Side-chain edits in a minibinder against an NTF2 family protein

The target was a nuclear transport factor 2 (NTF2) family protein from Actinomycetes, possibly a single domain of it.

Target sequence: MIDIADIVDRYAEVWNEVDADRRQKAVGELWASDGHYANVTEEYRGHSRIHEAIHEAYEDFVEKGFAFTVHNHQVNHNSVRITWHMVPAGGGDVAAVGTEFIVLGPDGLIESDYQFMDVDPTR

Starting design: GPTEAERERSKRKIRQMLATNPDLLDDPEAMADAIARMAELYGLPPIPTLSRLRARDGEDAAAEAAEAIAEIQRGRGDLESLVDRIYDYLMAQR

Backbone model:
Amino acid sequence: MIDIADIVDRYAEVWNEVDADRRQKAVGELWASDGHYANVTEEYRGHSRIHEAIHEAYEDFVEKGFAFTVHNHQVNHNSVRITWHMVPAGGGDVAAVGTEFIVLGPDGLIESDYQFMDVDPTR
Amino acid sequence: GPTEAERERSKRKIRQMLATNPDLLDDPEAMADAIARMAELYGLPPIPTLSRLRARDGEDAAAEAAEAIAEIQRGRGDLESLVDRIYDYLMAQR
């Protein structure tokens, strides 16, 4: 039995992880070796490329005092829709809202991850 | 001046802003505000919103900046040429 709630928690944790080695390890544990992550400008395939994307998000946001939190998730067979918030880590108004659409393989590893920005932080 | 890597990162952030906010193309003040917020958020060289530029430098300066953005919005070409023009605007406000 695949524990999707645990996957969602570990997924959120990787985007907040400040240690690059732990981040790289978590990417390898979460994504299939040929899995992908896509944001609005780029698609990244494979663990090394996916870690590059997460590292950039760390530098852009977490290093600058933001955190990502799971607002909710919904499961549909082997897919998961996650609604996430980006918030100032010290408190304050939600700075961004996004949706992740994730498709899991039969082994519970992420095969596809599509990001949608519902509330952009530049607005 | 900025390195090639810094320029590429800045253009990637501009591209993201446009992809996420297509309504900005019709509103020079909204685009100026979005560019200013983007610059602050991503640690790019900061530029003022039009409102702050108006308060600091007066109505003529704000009108000139708004017209520069309107010219960018009216420009022809693909997404990459639009990204290039916005990048040039960002660097010119320094």
């Amino acid at each position: 039995m695949i524990d999707i709630a645990d996957i969602v928690d570990r997924y959120a944790e990787v985007w907040n992880e400040v240690d690059a080695d732990r981040r790289q390890k978590a990417v390898g544990e979460l994504w299939a070796s040929d899995g992908h992550y896509a944001n609005v400008t780029e698609e990244y395939r494979g663990h090394s490329r996916i870690h590059e994307a997460i590292h950039e998000a760390y530098e852009d946001f977490v290093e600058k005092g933001f955190a990502f939190t799971v607002h909710n998730h919904q499961v549909n067979h082997n897919s998961v829709r996650i609604t996430w918030h980006m918030v100032p880590a010290g408190g304050g108004d939600v700075a961004a809202v996004g949706t992740e659409f994730i498709v899991l393989g039969p082994d519970g590893l992420i095969e596809s991850d599509y990001q949608f920005m519902d509330v952009d932080p530049t607005r | 001046g900025p390195t090639e890597a810094e320029r590429e990162r800045s253009k990637r952030k501009i591209r993201q802003m446009l992809a996420t906010n297509p309504d900005l193309l019709d509103d020079p003040e909204a685009m100026a505000d979005a560019i200013a917020r983007m610059a602050e958020l991503y640690g790019l060289p900061p530029i003022p919103t039009l409102s702050r530029l108006r308060a600091r430098d007066g109505e003529d300066a704000a009108a000139e900046a708004a017209e520069a953005i309107a010219e960018i919005q009216r420009g022809r070409g693909d997404l990459e040429s639009l990204v290039d023009r916005i990048y040039d605007y960002l660097m010119a406000q320094r």

All structures and outcomes described here were computational predictions, not experimental measurements.

The 94-residue binder met the target mainly through its first and third helices. On helix 1, Arg9, Arg12 and Lys13 formed salt bridges with the target's Glu56 and Asp60, while Arg15, Gln16 and Thr20 lay against target Thr41, Val40, Met117 and Asp120. Binder Asn21 and Asp23 engaged target Arg123. On helix 3, Arg37, Met38, Leu41 and Tyr42 covered the target's Pro121 to Arg123 loop and a neighboring patch around Phe61 and Phe66. Each step edited the current lead, initially this design, and was compared with it.

Step 1. R9P removed a binder arginine that paired with target Asp60 near Lys64, and R37Y replaced one resting on target Thr122 and Arg123. The variant ranked far worse and had no reliable placement on the target. Proline may have disrupted helix 1, though the two edits could not be separated.

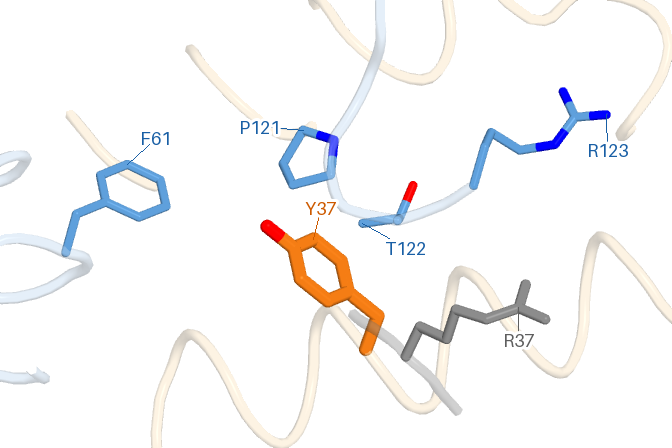
R37Y, overlaid on the earlier pose near target Pro121, Thr122 and Arg123, with the old side chain gray, the new one orange and target residues blue. These views use one predicted model apiece and draw its polar contacts as dashes; the text follows the consensus of the predictions, so the two can differ.

Step 2. Q16R, E40D, Y42V and A92R came together. Gln16 had touched target Val40, and Tyr42 had covered target Asp60 and Phe61, with a backbone hydrogen bond to Lys64. Binder Glu40 and Ala92 lacked lasting contacts. Predicted affinity decreased sharply, and the binding mode became uncertain. One possible cause was that valine could not fill the space of an aromatic ring.

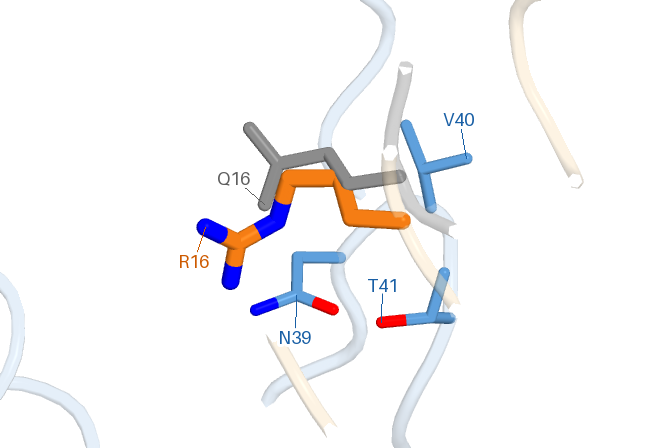
Q16R beside target Asn39, Val40 and Thr41.

Step 3. R37K changed the side chain lying along target Thr122 and Arg123, while L53I changed one with no regular target contact. The pair was strongly disfavored by the calculation, which settled on no dependable complex. Both edits were chemically mild, and the contacts offered no explanation.

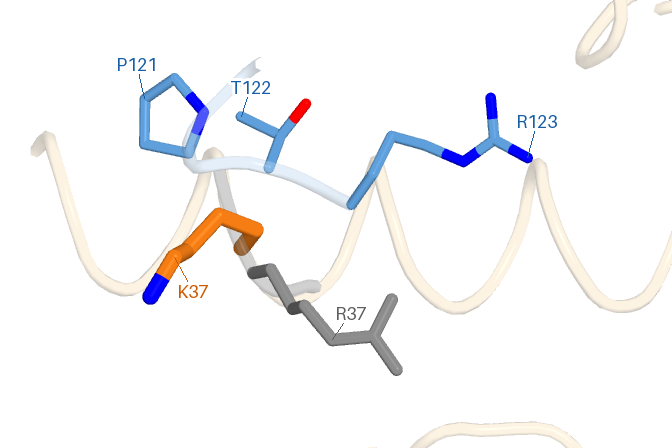
R37K, overlaid on the earlier pose by target Pro121, Thr122 and Arg123.

Step 4. R9K altered the salt-bridge partner of target Asp60, and Y42F removed the hydroxyl from the ring against target Asp60 and Phe61. Predicted affinity was much lower, with no trustworthy pose. Charge and aromaticity both survived, so arginine's reach or tyrosine's hydroxyl may have mattered.

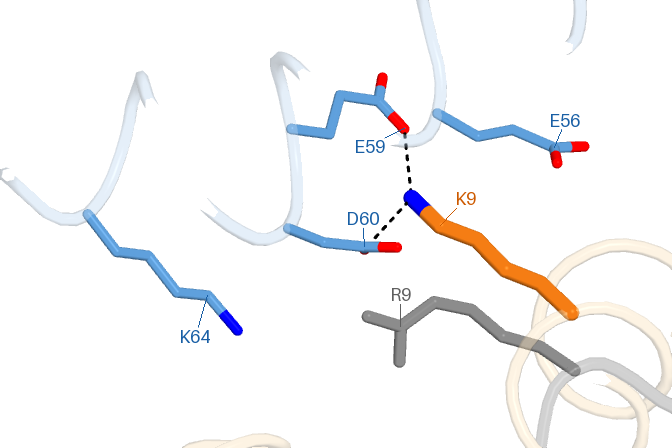
R9K with target Glu56, Glu59, Asp60 and Lys64.

Step 5. The edits were R12Q, R37M, M38L and L41E. Arg12 had paired with target Glu56, Arg37 and Met38 had both met target Thr122, and Leu41 had nestled against target Phe66 and Pro121. This design ranked far worse and could not be placed with confidence. Losing a salt bridge and putting a carboxylate on a nonpolar patch were both plausible costs.

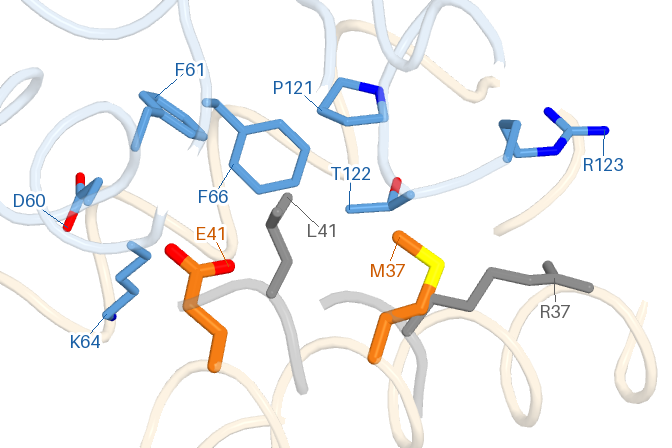
L41E and R37M, overlaid on the earlier pose near target Phe61, Phe66, Pro121, Thr122 and Arg123.

Step 6. L41I and Y42T changed the binder residues that met target Phe66 and Pro121, and Asp60 and Phe61, respectively. The calculation heavily disfavored them and left the pose unresolved. Both new residues branch close to the backbone, which may have suited neither the helix nor the shape of the patch.

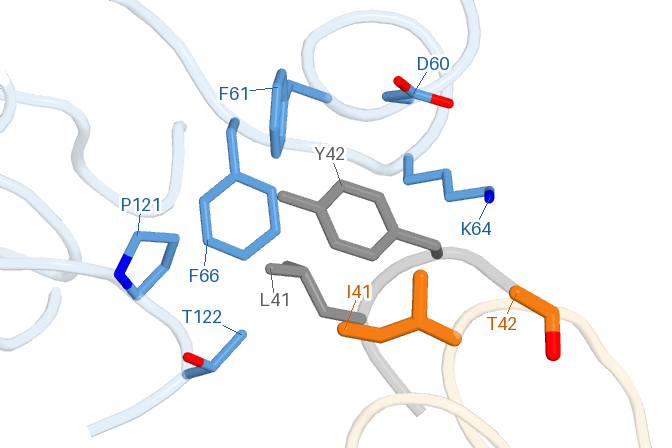
L41I and Y42T, overlaid on the earlier pose by target Asp60, Phe61, Phe66 and Pro121.

Step 7. A34Y enlarged a residue that just grazed target Thr122, and R37Q replaced the arginine along Thr122 and Arg123. A large decrease in predicted affinity followed, and no credible pose emerged. Tyrosine may have crowded the loop, or glutamine may have covered too little of it.

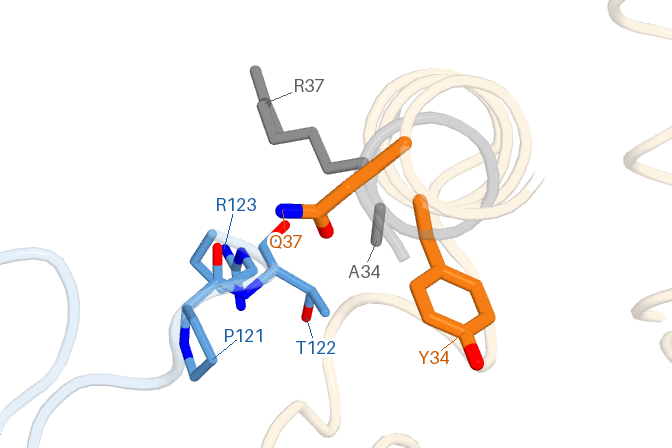
R37Q and A34Y, overlaid on the earlier pose at target Pro121, Thr122 and Arg123.

Step 8. D23K reversed the charge that paired with target Arg123, and R37N shortened another of that residue's partners. The design ranked much worse, without a well-defined complex. Repulsion between the new lysine and target Arg123 could have contributed, as could asparagine's short reach.

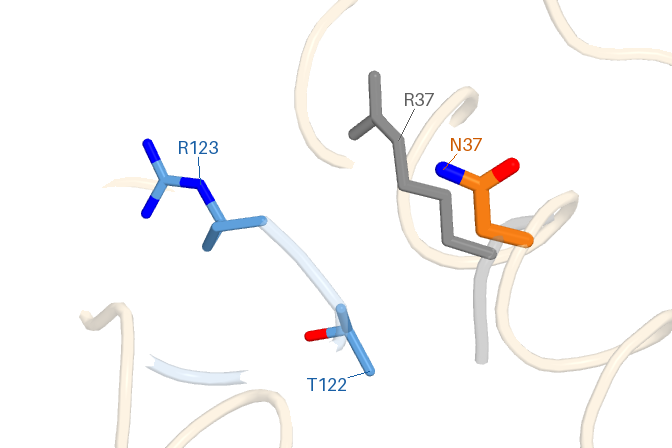
R37N, overlaid on the earlier pose beside target Thr122 and Arg123.

Step 9. R15L, Q16Y, L24S and L41Y changed residues that touched target Thr41, Val40, Arg123 (only lightly) and the Phe66 and Pro121 pair, respectively. Predicted affinity was far lower and the placement unreliable. Tyrosine may have been too bulky for Leu41's niche, but any of the edits could have been responsible.

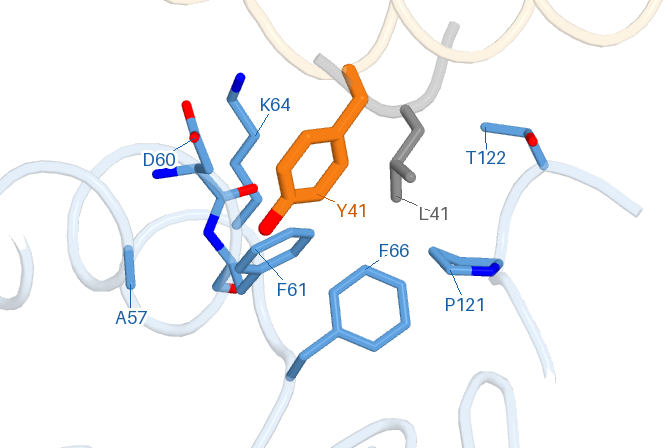
L41Y, overlaid on the earlier pose among target Phe61, Lys64, Phe66 and Pro121.

Step 10. T20N replaced a threonine lying against target Met117 and Asp120, and I47V trimmed a loop residue with no lasting target contact. The pair was favored by the calculation and became the current lead. Asn20 hydrogen-bonded to target Asp120, Gln16 gained contact with target Thr41, and Val47 stayed out of the interface. An amide donor suits a carboxylate, making Asn20 the likelier contributor, although it was not tested alone.

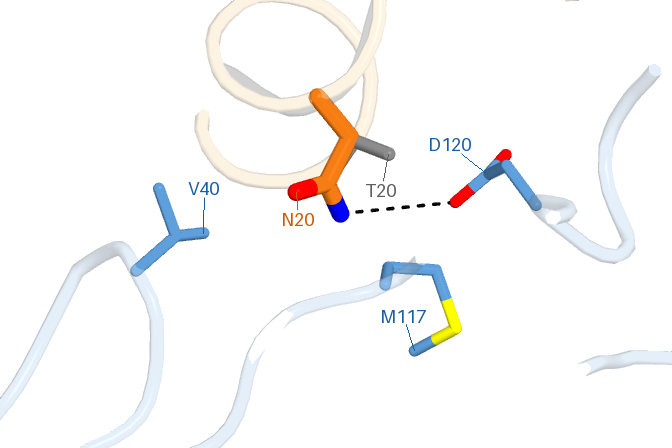
T20N with target Val40, Met117 and Asp120.

Step 11. R15Q and Q16L changed two residues against target Thr41. They came with A34V, at the fringe of target Thr122 and Arg123, and Y42F, over Asp60 and Phe61. The variant ranked far worse than the current lead, and its pose was in doubt. Y42F had now appeared in two such variants, which made it a suspect without isolating it.

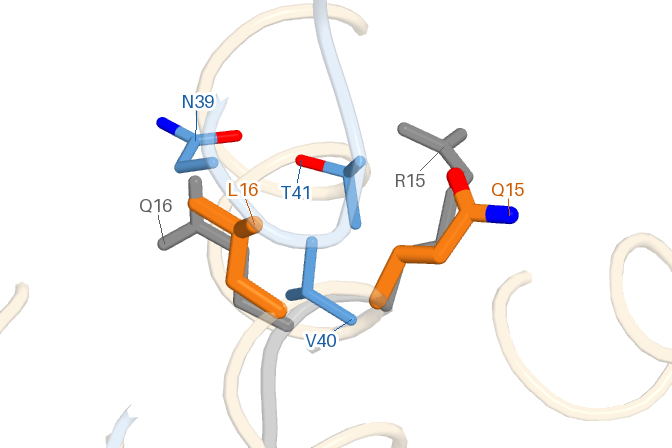
Q16L and R15Q, overlaid on the earlier pose by target Asn39, Val40 and Thr41.

Step 12. A34V enlarged the alanine skimming target Thr122 and Arg123, while Y42D replaced the ring on target Asp60 and Phe61. Predicted affinity decreased greatly, with no convincing complex. Aspartate would have given up the aromatic contact and brought a negative charge close to target Asp60.

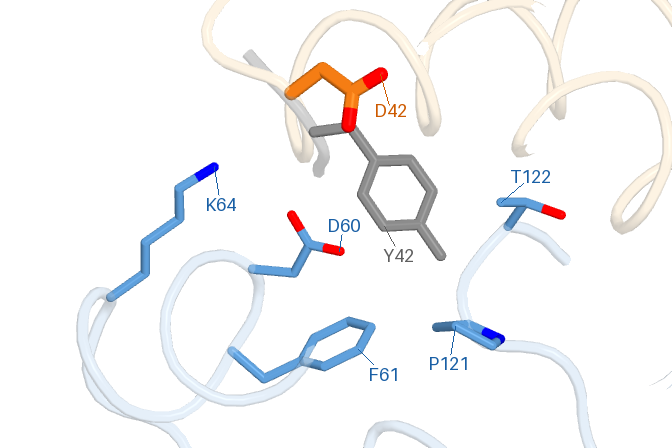
Y42D, overlaid on the earlier pose near target Asp60, Phe61 and Lys64.

Step 13. Q16R replaced the glutamine against target Thr41, and A34S added a hydroxyl at the edge of target Thr122 and Arg123. Predicted affinity increased, and both edits entered the current lead. Ser34 hydrogen-bonded to the backbone of target Thr122, whereas Arg16 only brushed target Asn39, Val40 and Thr41. Binder Arg9 moved away from target Lys64, touching Glu56 and pairing with Glu59. Serine plausibly helped by adding a bond with little bulk, and Q16R now seemed an unlikely sole cause of the loss in step 2.

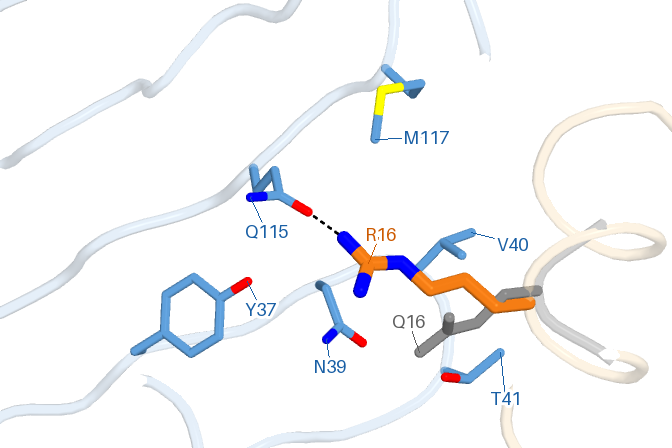
Q16R near target Asn39, Val40, Thr41 and Met117.

Step 14. N21Q lengthened a residue hydrogen-bonded to target Asp120 and Arg123, and A66V changed one outside the interface. Predicted affinity was essentially unchanged, so the current lead stayed. Gln21 bonded to target Asp120 and Thr122, and Asn20 came to rest against Asp120 but left Val40. Binder Asp23 and Leu24 lost their contacts with target Arg123. The gains and losses apparently balanced.

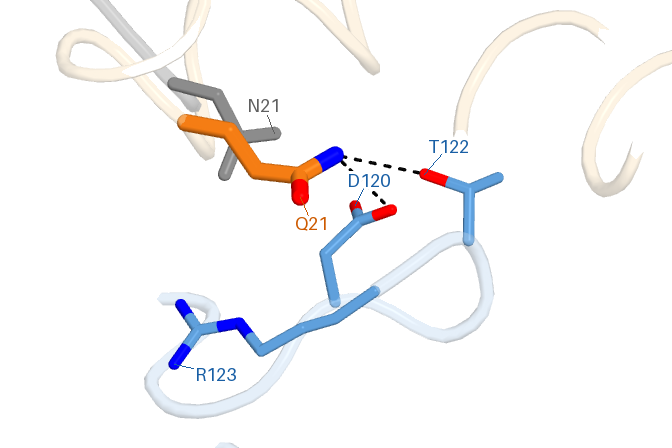
N21Q with target Asp120, Thr122 and Arg123.

Step 15. M17K replaced a methionine in faint contact with target Thr122, and L24Q replaced a leucine resting on target Arg123. The calculation strongly disfavored the result and gave no secure pose. Both edits made nonpolar residues polar, perhaps disturbing the binder's own packing as well as the interface.

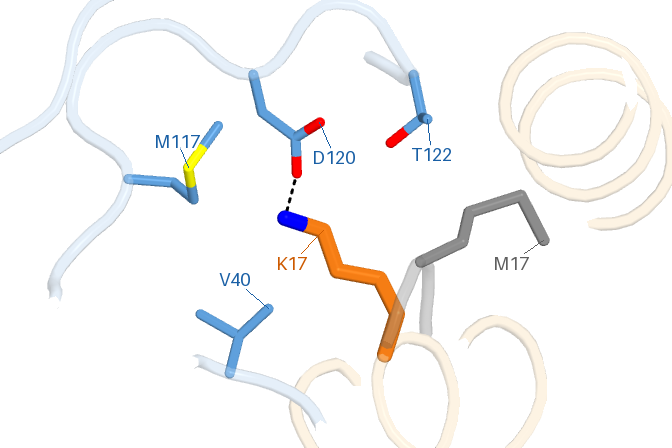
M17K near target Val40, Met117, Asp120 and Thr122.

Step 16. N20D changed the asparagine that touched target Val40 and Met117 and bonded to Asp120, while N21Q changed the neighbor bonded to Asp120 and Arg123. The variant ranked far worse, with no reliable binding mode. Since N21Q had been tolerated in step 14, the likelier cause was Asp20, which put a negative charge in place of a hydrogen-bond donor facing target Asp120.

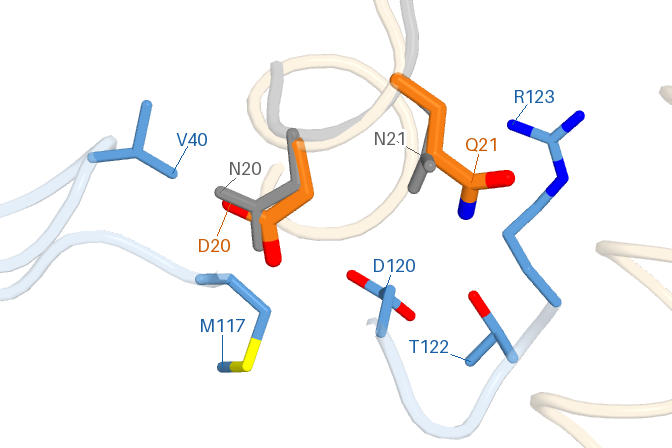
N20D and N21Q, overlaid on the earlier pose by target Met117, Asp120, Thr122 and Arg123.

Step 17. A19L and R37K were combined with N21Q and A66V. Ala19 had touched target Val40, and Arg37 had lain along target Thr122 and Arg123, bonding to the latter's backbone. Asn21 had bonded to target Asp120 and Arg123, and Ala66 had no lasting contact. Predicted affinity was higher, and all four edits joined the current lead. Leu19 and Lys37 kept their predecessors' contacts, and Gln21 bonded to target Asp120 and Thr122. Arg16 settled against target Thr41 and Asn20 shifted from Val40 toward Asp120, while Arg9 left Glu56 and Glu59 and returned near Lys64. Comparison with step 14 pointed to A19L, R37K or both, perhaps through leucine's larger nonpolar surface against target Val40. Lysine was evidently acceptable at position 37 here, despite step 3.

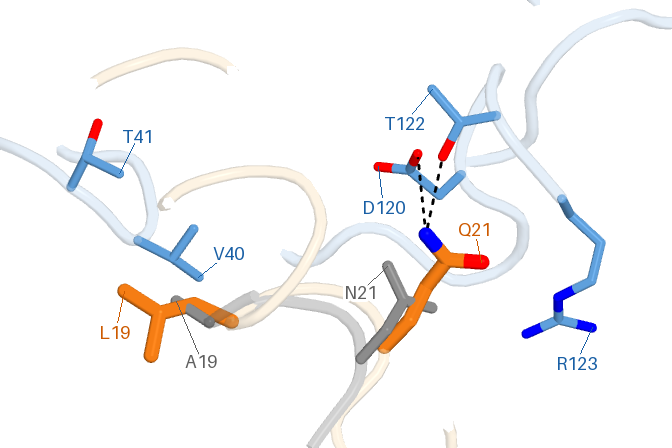
N21Q and A19L with target Val40, Thr41, Asp120, Thr122 and Arg123.

Step 18. M17L and D33M changed residues that grazed target Thr122, L19R replaced the leucine on target Val40, and S34A removed the hydroxyl bonded to the Thr122 backbone. Predicted affinity decreased steeply, and the complex was no longer well defined. Losing that bond and placing a charge against valine were both possible reasons.

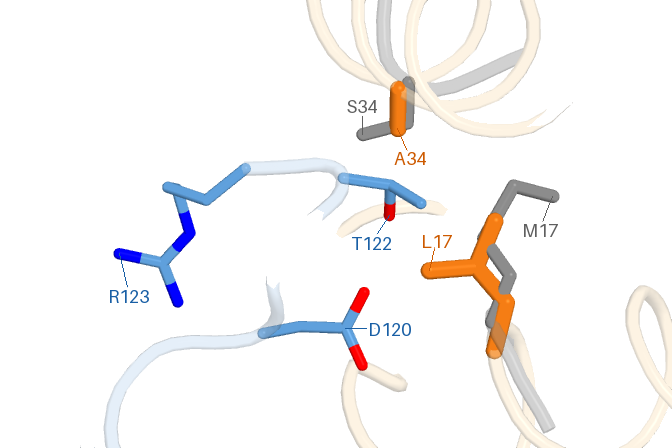
S34A and M17L, overlaid on the earlier pose near target Asp120, Thr122 and Arg123.

The best design came from step 17 and carried Q16R, A19L, T20N, N21Q, A34S, R37K, I47V and A66V. It ranked far better than the starting design, and its interface was predicted with confidence.

Final design: GPTEAERERSKRKIRRMLLNQPDLLDDPEAMADSIAKMAELYGLPPVPTLSRLRARDGEDAAAEAVEAIAEIQRGRGDLESLVDRIYDYLMAQR

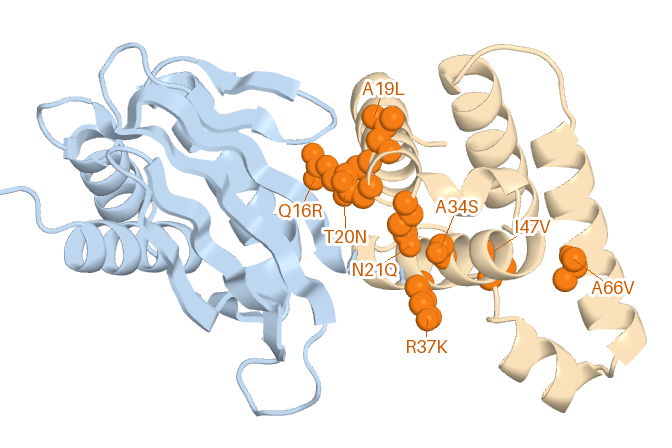
The final complex, with the target pale blue, the binder pale orange and side chains that differ from the start as orange spheres.

The predictions favored a binder that kept positive Arg9, Arg12 and Lys13 opposite the target's acidic Glu56 and Asp60. Further along helix 1, Arg15 and Arg16 met target Thr41, and nonpolar Leu19 covered target Val40. The target loop from Asp120 to Arg123 was best served by hydrogen-bonding groups: neutral amides at binder positions 20 and 21, a small serine at 34, and a long lysine or arginine at 37, with Met38 against target Thr122. Leu41 and Tyr42 supplied aliphatic and aromatic contact around target Phe61, and every variant that changed either ranked far worse.

The calculations argued against acidic side chains at binder positions 20, 41 and 42, the bulkier valine or tyrosine at 34, proline in helix 1, and polar replacements for Met17 and Leu24 together. Because every step combined edits, these preferences remained inferences about the individual positions.